Scientist: A tyrosine on a beta strand, with an isoleucine and a proline-bearing loop nearby, marks this site on CoA pyrophosphatase from an Acidimicrobiia bacterium. The binder is a nanobody, numbered sequentially along its chain rather than by an antibody scheme.

The target sequence is: MPRAVGRLRAERSSVTSPLSVADVRRLLARHPTDRPVEPSFHGARIAAVLVALADGSSGAEVLLTRRSMIVSSHKGQVAFPGGRVDSGETVTEAALREAHEEVGLDPALAEPFAELAHLNTEVSRSYIVPVVAELAEPFPLSASSVEVDHVFWAALGDFLRPGVHRSEWWSDGDRTREVHFYDVAGENVWGVTAAVLTELLTLTLPDD

The starting nanobody is: EVQLVESGGGLVQAGGSLRLSCVASGINIRYRIMAWYRQPPGNERDWVATIIRSVTSYADSVKGRFTVSRDNAKNTLYLQMNSLEPEDTATYYCWDFQSGIWGQGTLVTVSS

In silico complex, binder last:
């Protein structure tokens, strides 16, 4: 049953140089994706998350947060900035507003350029839209909401190092699905965040 | 370059029906999160219905009376409104959550 770990590791071993955000832009533009999925929930809340990328010294880095151990419903989980799309807001506007509220990111500094595949999540019964945006550099940012304990940038290449990634096959009634885990920057990344990262990494790996 | 053009509004008696249309250009509605909103006179815009792929959602005030649908070949979103009540009087707007474009709206007046 579990075979996905070997494939991701093999693809990682063929990467010889760090990807830039420009490389990510180019690779995402070349891959047609079926971004909409069937919502799993009637009346599901539409939510947006910001996949913010910036070039650091080791290639493209992604902005992540660790949720508060005390006040957050996702205690201690690593997540992209994001939240519910308000009435009259676009998904991009919501992602940027939530990032501003949670980590102080000025929306004017971010340039949205793509979406990743939409996702359903059972935990919040939400339909999630990941919005990918570029910043000029990985600006130092800090928690500016009681729901966030820690804000950090992680190099995309760090998710591909030996020993960082693992996967499991989970049964959800009649369905089995591969779930991904990453240990990066002293954090355990899983759930929706890991799913989004796995797609991003898969789409940006070189094909033969 | 994204445009949404609503039509099909008008004066109708209570209990009547109308079908609104929203023709889109510059986007492919198949890949969009689309909605209908309405603005009653002197009030804020209220959410009416949303469609993602084949799944629809409705405000409680319109459930069972209104149906949102789309024709991907015509790039057109529809709102079928049945059993209209005077409280349904509003300007109706088509909305794309991803581009944030509003149409010009189409006025529906329901007389008693």
């Amino acid at each position: 049953m579990p075979r996905a770990v070997g494939r991701l590791r093999a693809e990682r071993s063929s990467v010889t140089s760090p990807l830039s955000v420009a490389d990510v832009r180019r690779l995402l533009a070349r891959h047609p994706t079926d971004r909409p999925v069937e919502p799993s929930f009637h009346g599901a809340r539409i939510a947006a998350v910001l996949v913010a990328l910036a070039d650091g010294s080791s290639g493209a880095e992604v902005l992540l947060t660790r949720r508060s151990m005390i006040v957050s419903s996702h205690k201690g989980q690593v997540a992209f900035p994001g939240g519910r799309v308000d009435s009259g807001e676009t998904v991009t506007e919501a992602a940027l507003r939530e990032a501003h509220e949670e980590v102080g990111l000025d929306p004017a500094l971010a340039e949205p350029f793509a979406e990743l595949a939409h996702l359903n999540t059972e935990v919040s019964r939400s339909y999630i839209v990941p919005v990918v945006a570029e910043l000029a550099e990985p600006f130092p940012l800090s928690a500016s909401s009681v729901e966030v304990d820690h804000v950090f940038w992680a190099a995309l290449g760090d998710f591909l190092r030996p020993g960082v990634h693992r996967s499991e096959w989970w049964s959800d009634g009649d369905r089995t699905r591969e779930v991904h885990f990453y240990d990066v920057a002293g954090e355990n990344v899983w759930g929706v965040t890991a799913a989004v990262l796995t797609e991003l990494l898969t789409l940006t790996l070189p094909d033969d | 370059e994204v445009q949404l053009v609503e039509s099909g509004g008008g004066l109708v008696q209570a209990g009547g029906s109308l079908r609104l249309s929203c023709v889109a250009s510059g986007i492919n509605i198949r890949y969009r999160i689309m909605a209908w909103y309405r603005q009653p006179p002197g009030n804020e815009r209220d959410w009416v219905a949303t469609i993602i792929r084949s799944v629809t959602s409705y405000a409680d005030s319109v459930k069972g009376r209104f149906t949102v649908s789309r024709d991907n070949a015509k790039n057109t979103l529809y709102l079928q409104m049945n059993s209209l009540e005077p409280e349904d009087t509003a300007t109706y707007y088509c909305w794309d959550f991803q581009s944030g474009i509003w149409g010009q709206g189409t006025l529906v007046t329901v007389s008693s």

How do they meet?

Colleague: Every structure and outcome here is computed, and none comes from a measurement. That target tyrosine is Tyr127, and both it and Ile46 lie against the binder's Ile33 and Ile52. The binder's CDR2 also follows the target loop from Pro36 to Pro39, while CDR3 covers the target's stretch from Val85 to Val91.

Scientist: The first step is Phe97→Tyr in the binder's CDR3. Does the variant lose or gain affinity?

Colleague: It's predicted to lose a great deal. Phe97 rests against the target's Ile46 and Val85, and its backbone hydrogen-bonds to that of Val91. With tyrosine, no reliable binding pose emerges. The added hydroxyl may be hard to accommodate among those nonpolar side chains. The starting design remains the incumbent, our best so far.

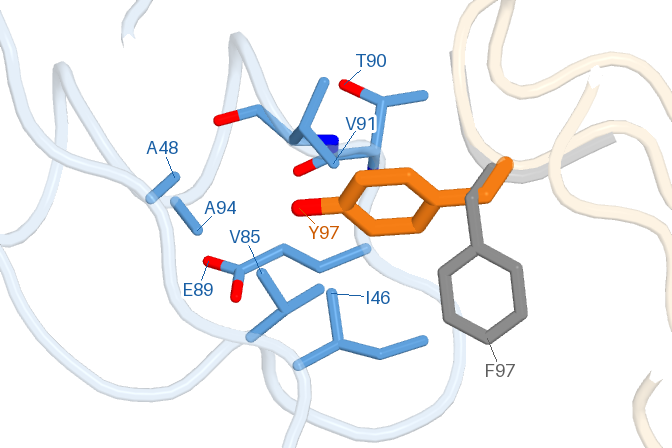
Phe97→Tyr overlaid on the earlier pose, with the old side chain gray, the new one orange, and target residues including Ile46, Val85 and Val91 blue. The close-ups each come from a single predicted structure, whose polar contacts are dashed; the description keeps to bonds found in a majority of the models.

Scientist: Does Ile33→Met in CDR1 improve binding, or is it a liability?

Colleague: In this design it's a severe predicted liability. Isoleucine sits against the target's Ile46 and Tyr127, whereas the methionine variant can't be placed with confidence. Both side chains are hydrophobic, and the contacts don't explain so large a loss. The incumbent stands.

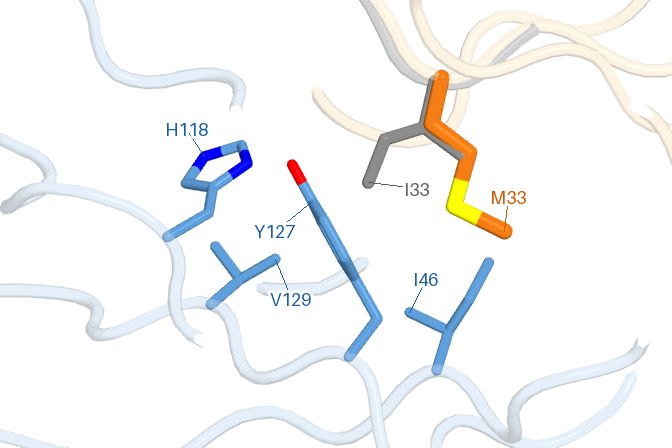
Ile33→Met overlaid on the earlier pose, beside target Ile46, His118, Tyr127 and Val129.

Scientist: Is complex formation favoured or disfavoured by Ile52→Val in CDR2?

Colleague: Disfavoured, in the prediction. The binder's Ile52 touches the target's Pro39, Ile46 and Tyr127. Valine keeps Pro39 and Tyr127 but loses Ile46, so being a carbon shorter probably leaves it unable to span the patch. Isoleucine stays.

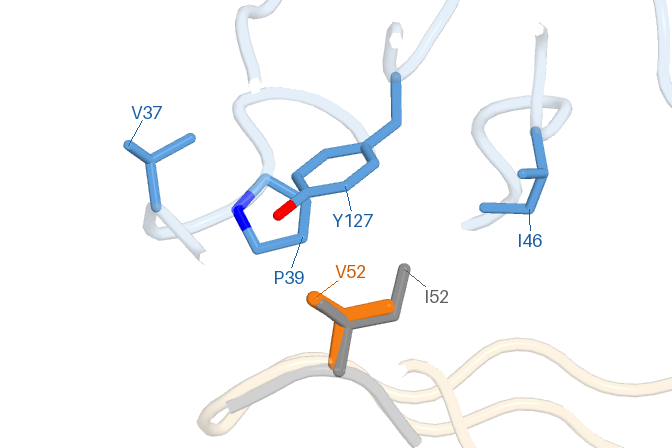
Ile52→Val with target Val37, Pro39, Ile46 and Tyr127.

Scientist: Are Tyr31→Asp, Arg53→Lys and Ser99→Ile, one in each CDR, harmful or helpful together?

Colleague: Helpful, apparently, for modelled binding. Asp31 lies against the target's Pro36, as the tyrosine does. Lys53 gives up arginine's hydrogen bond to the Pro36 backbone, but rests along the target's Val37 as well as Pro36 and Glu38. Binder position 99 only grazes the target's Thr90 either way. Lysine may fit the loop better, though no single substitution can take the credit. All three enter the incumbent.

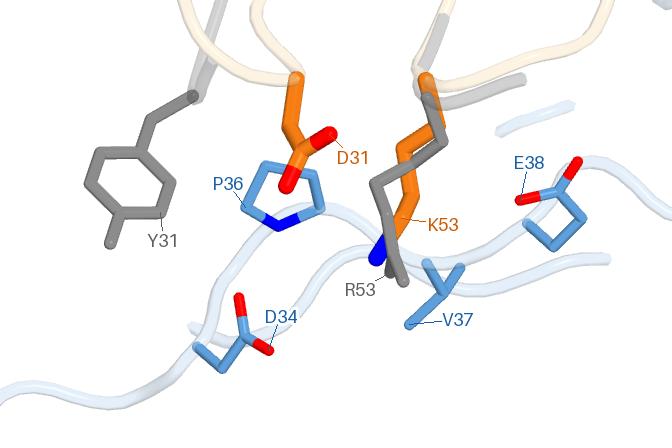
Arg53→Lys and Tyr31→Asp with target Asp34, Pro36, Val37 and Glu38.

Scientist: Against that incumbent, does Trp95→Asn in CDR3 lose or gain affinity?

Colleague: Its expected affinity falls sharply. The binder's Trp95 spreads across the target's Gly88, Glu89 and Thr90, and the asparagine variant has no convincing pose. Glycine leaves a loop's backbone accessible to a flat ring, and a small amide presumably can't replace that coverage. Tryptophan is kept.

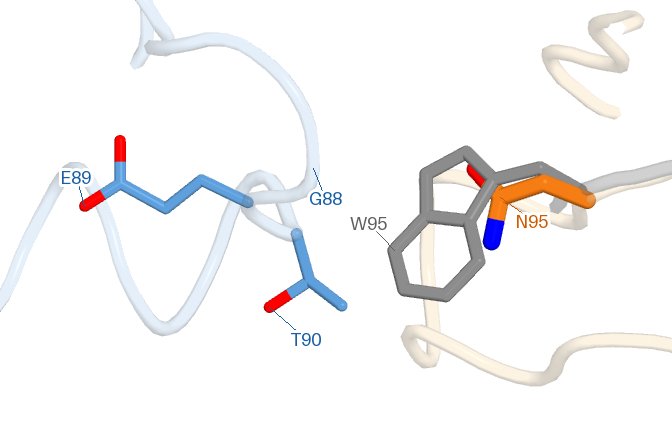
Trp95→Asn overlaid on the earlier pose, beside target Gly88, Glu89 and Thr90.

Scientist: Is Ile52→Trp an improvement or a liability?

Colleague: A major liability for predicted binding. Isoleucine's fit among the target's Pro39, Ile46 and Tyr127 gives way to a complex with no dependable arrangement. I'd infer that the indole is too bulky for that space. The incumbent is unchanged.

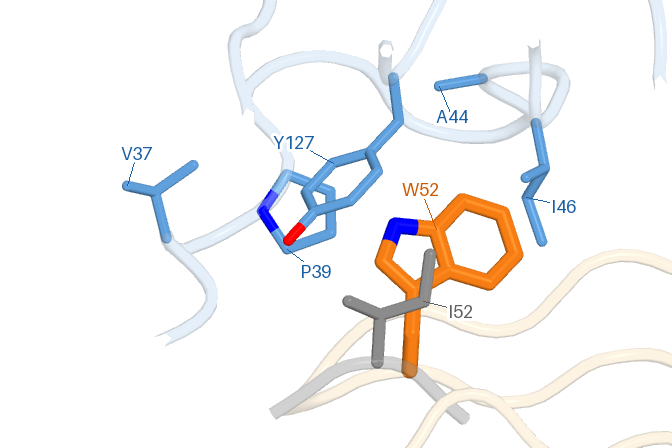
Ile52→Trp with target Pro39, Ala44, Ile46 and Tyr127.

Scientist: Does Ser57→Ile in CDR2 favour or disfavour the complex?

Colleague: It strongly disfavours it, as modelled. The incumbent's Ser57 hydrogen-bonds to the backbone of the target's Gly43, which an isoleucine side chain cannot do. The pose shifts, putting Ile57 against the target's Pro36, Val37 and Glu38, and the binder's Asp31 loses Pro36. The new packing seems a poor exchange for the earlier arrangement, and the substitution is dropped.

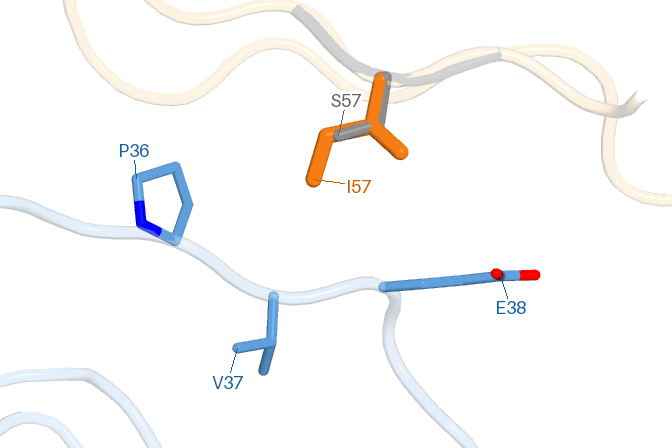
Ser57→Ile with the old binder overlaid on the new pose, beside target Pro36, Val37 and Glu38.

Scientist: The next step combines Phe97→Leu, Ile99→Asn and Gly100→Tyr in CDR3. Harmful or helpful?

Colleague: Very harmful, the predictions suggest. In the incumbent, Phe97 engages the target's Ile46, Val85 and Val91, while Ile99 and Gly100 merely brush Thr90. The variant has no trustworthy pose. Losing the aromatic ring could matter, but so could replacing a flexible glycine, and the three effects can't be separated. None is kept.

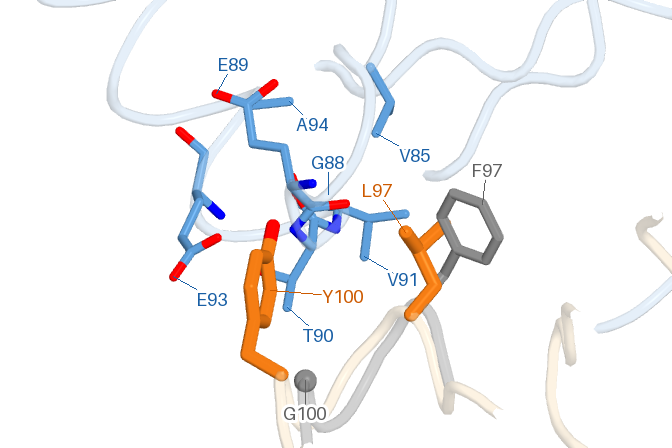
Phe97→Leu and Gly100→Tyr overlaid on the earlier pose, near target Val85, Thr90 and Val91.

Scientist: Could you tell me whether Ser57→Asp loses or gains affinity?

Colleague: It gains predicted affinity. Serine's hydrogen bond to the target's Gly43 backbone disappears, and aspartate makes only glancing contact with that glycine. The side chain remains small and polar, but the contacts don't account for the gain. Asp57 joins the incumbent.

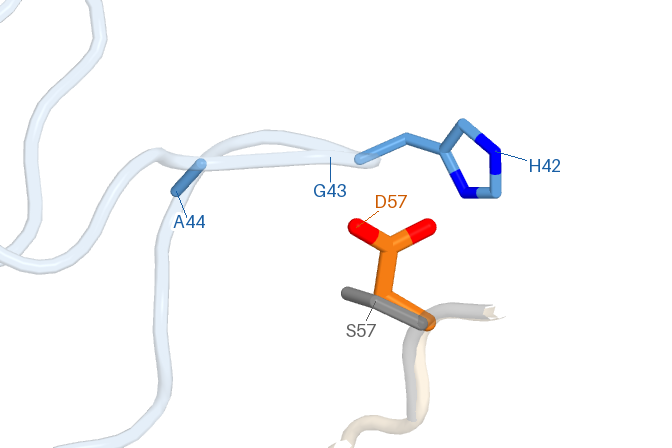
Ser57→Asp with target His42, Gly43 and Ala44.

Scientist: Does Ile52→Leu improve binding, or is it a liability?

Colleague: It's computed to be a large liability. Leucine retains the target's Pro39 and Tyr127 but, like valine, loses Ile46. Since leucine and isoleucine are isomers, this points to shape as well as size: where the side chain branches probably determines whether it meets the whole patch. The incumbent keeps Ile52.

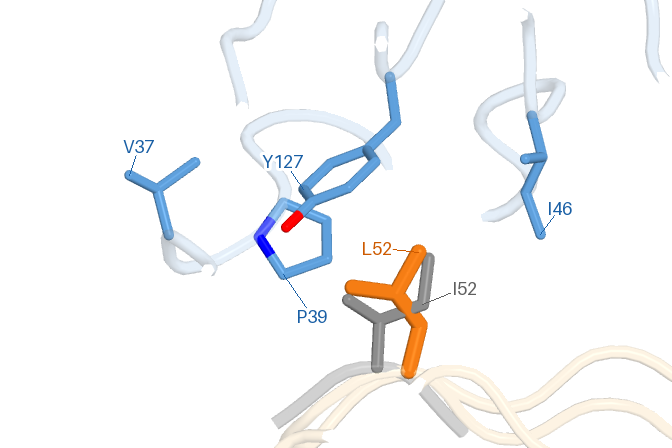
Ile52→Leu with target Val37, Pro39, Ile46 and Tyr127.

Scientist: Is complex formation favoured or disfavoured by Asp57→Leu?

Colleague: Heavily disfavoured, by prediction. Aspartate lightly touches the target's Gly43, and with leucine no credible pose is found. Taken with the isoleucine result, this suggests that binder position 57 suits a small polar group near the target's backbone better than a hydrophobic one. Aspartate stays.

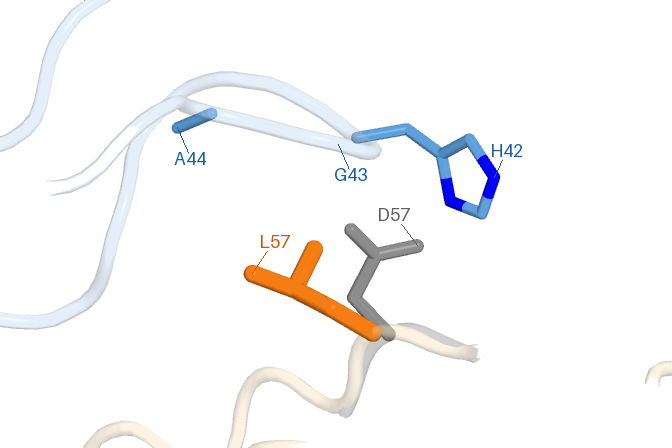
Asp57→Leu overlaid on the earlier pose, beside target His42, Gly43 and Ala44.

Scientist: What about Ile33→His, Ile52→Val and Ser54→Tyr together: harmful or helpful?

Colleague: Apparently very harmful to modelled binding. In the incumbent, Ile33 now lies against the target's His118 and Tyr127, Ile52 spans its usual patch, and Ser54 hydrogen-bonds to the target's Glu38. The variant can't be positioned reliably. Valine is unfavourable alone in an earlier step, and a more polar residue at 33 or a bulky one at 54 may add to the cost, but their shares are unknown. The incumbent holds.

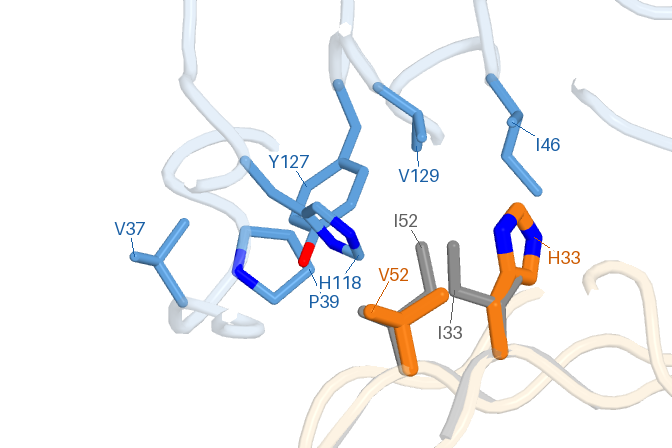
Ile33→His and Ile52→Val overlaid on the earlier pose, near target Pro39, Ile46, His118 and Tyr127.

Scientist: Ile33→Met comes up again, on the present incumbent. Does it lose or gain affinity?

Colleague: It's predicted to gain. Where isoleucine meets the target's His118 and Tyr127, methionine also reaches Ile46 and Val129, plausibly because its longer, flexible chain can follow that surface. Elsewhere, the binder's framework Tyr37 settles against the target's Gly88, and Asp57 gains a hydrogen bond to the Gly43 backbone, while Asp31 loses its packing against Pro36.

The same substitution fares very badly in the starting design, so its value seems to depend on the intervening changes at binder positions 31, 53, 57 and 99, though I can't say which. Met33 is carried forward.

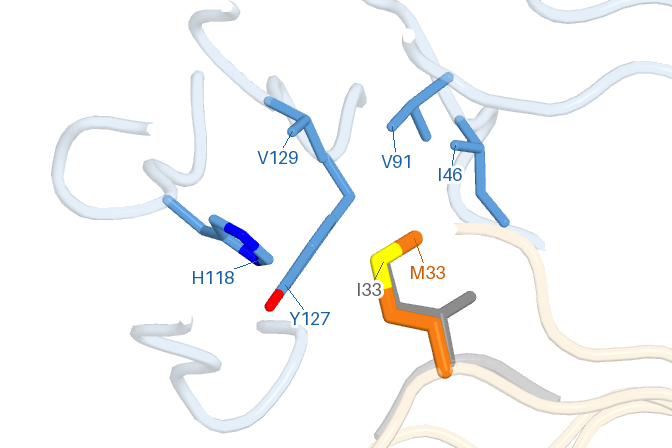
Ile33→Met with target Ile46, Val91, His118, Tyr127 and Val129.

Scientist: Does Lys53→Tyr improve binding, or count against it?

Colleague: It's a predicted liability. Tyrosine lies along the target's Pro36, Val37 and Glu38 just as lysine does, but other contacts change. The binder's Ser54 loses its hydrogen bond to Glu38, Asp57 goes from hydrogen-bonding with Gly43 to simply resting against it, and framework Trp102 loses the target's Gly88. Accommodating the ring may disturb the wider fit. Lysine remains.

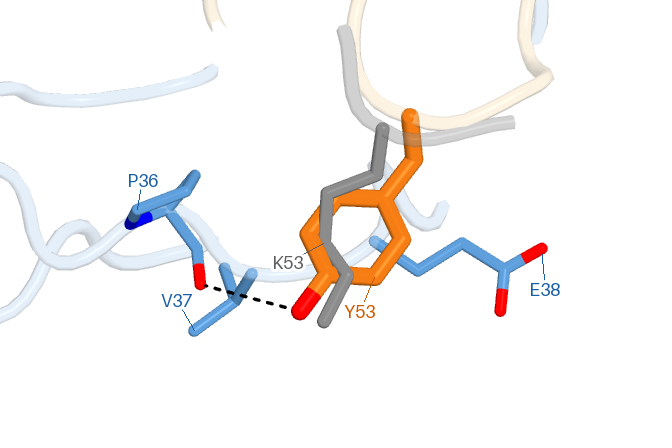
Lys53→Tyr with target Pro36, Val37 and Glu38.

Scientist: Is the complex favoured or disfavoured by Asp31→Gly, Trp95→Tyr and Ile99→Leu together?

Colleague: Strongly disfavoured, as computed. Binder position 31 skims the target's Pro36 either way, and position 99 goes from brushing Thr90 to having no consistent contact. Tyr95 hydrogen-bonds to the backbone of the target's Glu89 and Thr90 and still leans on Thr90, but lacks tryptophan's packing over Gly88 and Glu89. The binder's Phe97 also loses Val85. The new hydrogen bonds may not repay the lost coverage, although the other substitutions could contribute. None is adopted.

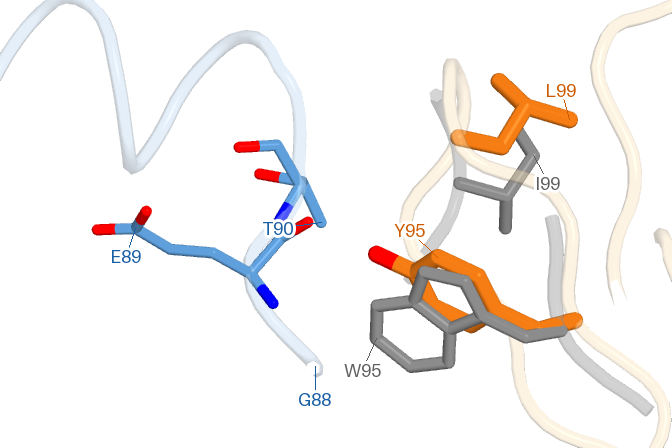
Trp95→Tyr and Ile99→Leu with target Gly88, Glu89 and Thr90.

Scientist: Which design comes out best overall?

Colleague: The one carrying Tyr31→Asp, Ile33→Met, Arg53→Lys, Ser57→Asp and Ser99→Ile. It's predicted to bind far better than the start, and its interface is modelled with confidence.

Its sequence is: EVQLVESGGGLVQAGGSLRLSCVASGINIRDRMMAWYRQPPGNERDWVATIIKSVTDYADSVKGRFTVSRDNAKNTLYLQMNSLEPEDTATYYCWDFQIGIWGQGTLVTVSS

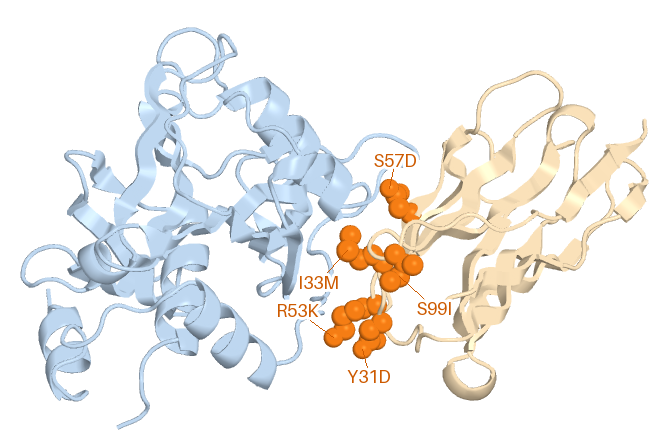
The whole final complex, with the target pale blue, the binder pale orange, and side chains that differ from the start as orange spheres.

Scientist: So what does this target want from a binder?

Colleague: The predictions favour closely fitted hydrophobic side chains around the target's Ile46 and Tyr127. On the binder, that means isoleucine at 52, phenylalanine at 97 and, given the other retained substitutions, methionine at 33. They also favour tryptophan's broad ring at 95, over the target's Gly88 to Thr90, with framework Tyr37 and Trp102 alongside.

Around that core, they prefer a small polar residue at binder position 57, with aspartate the best of those tried, and lysine over tyrosine at 53. The final model also has a salt bridge from the binder's Arg32 to the target's Asp34, and hydrogen bonds from Ser54 and Gln98 to the target's Glu38 and Glu115 respectively, though no step isolates their value.

They argue against shortening, enlarging or rebranching the binder's Ile52, adding a hydroxyl to Phe97, shrinking Trp95 to a small polar residue, or making position 57 hydrophobic. Even conservative substitutions can be costly here, and each is best judged in the design that will carry it.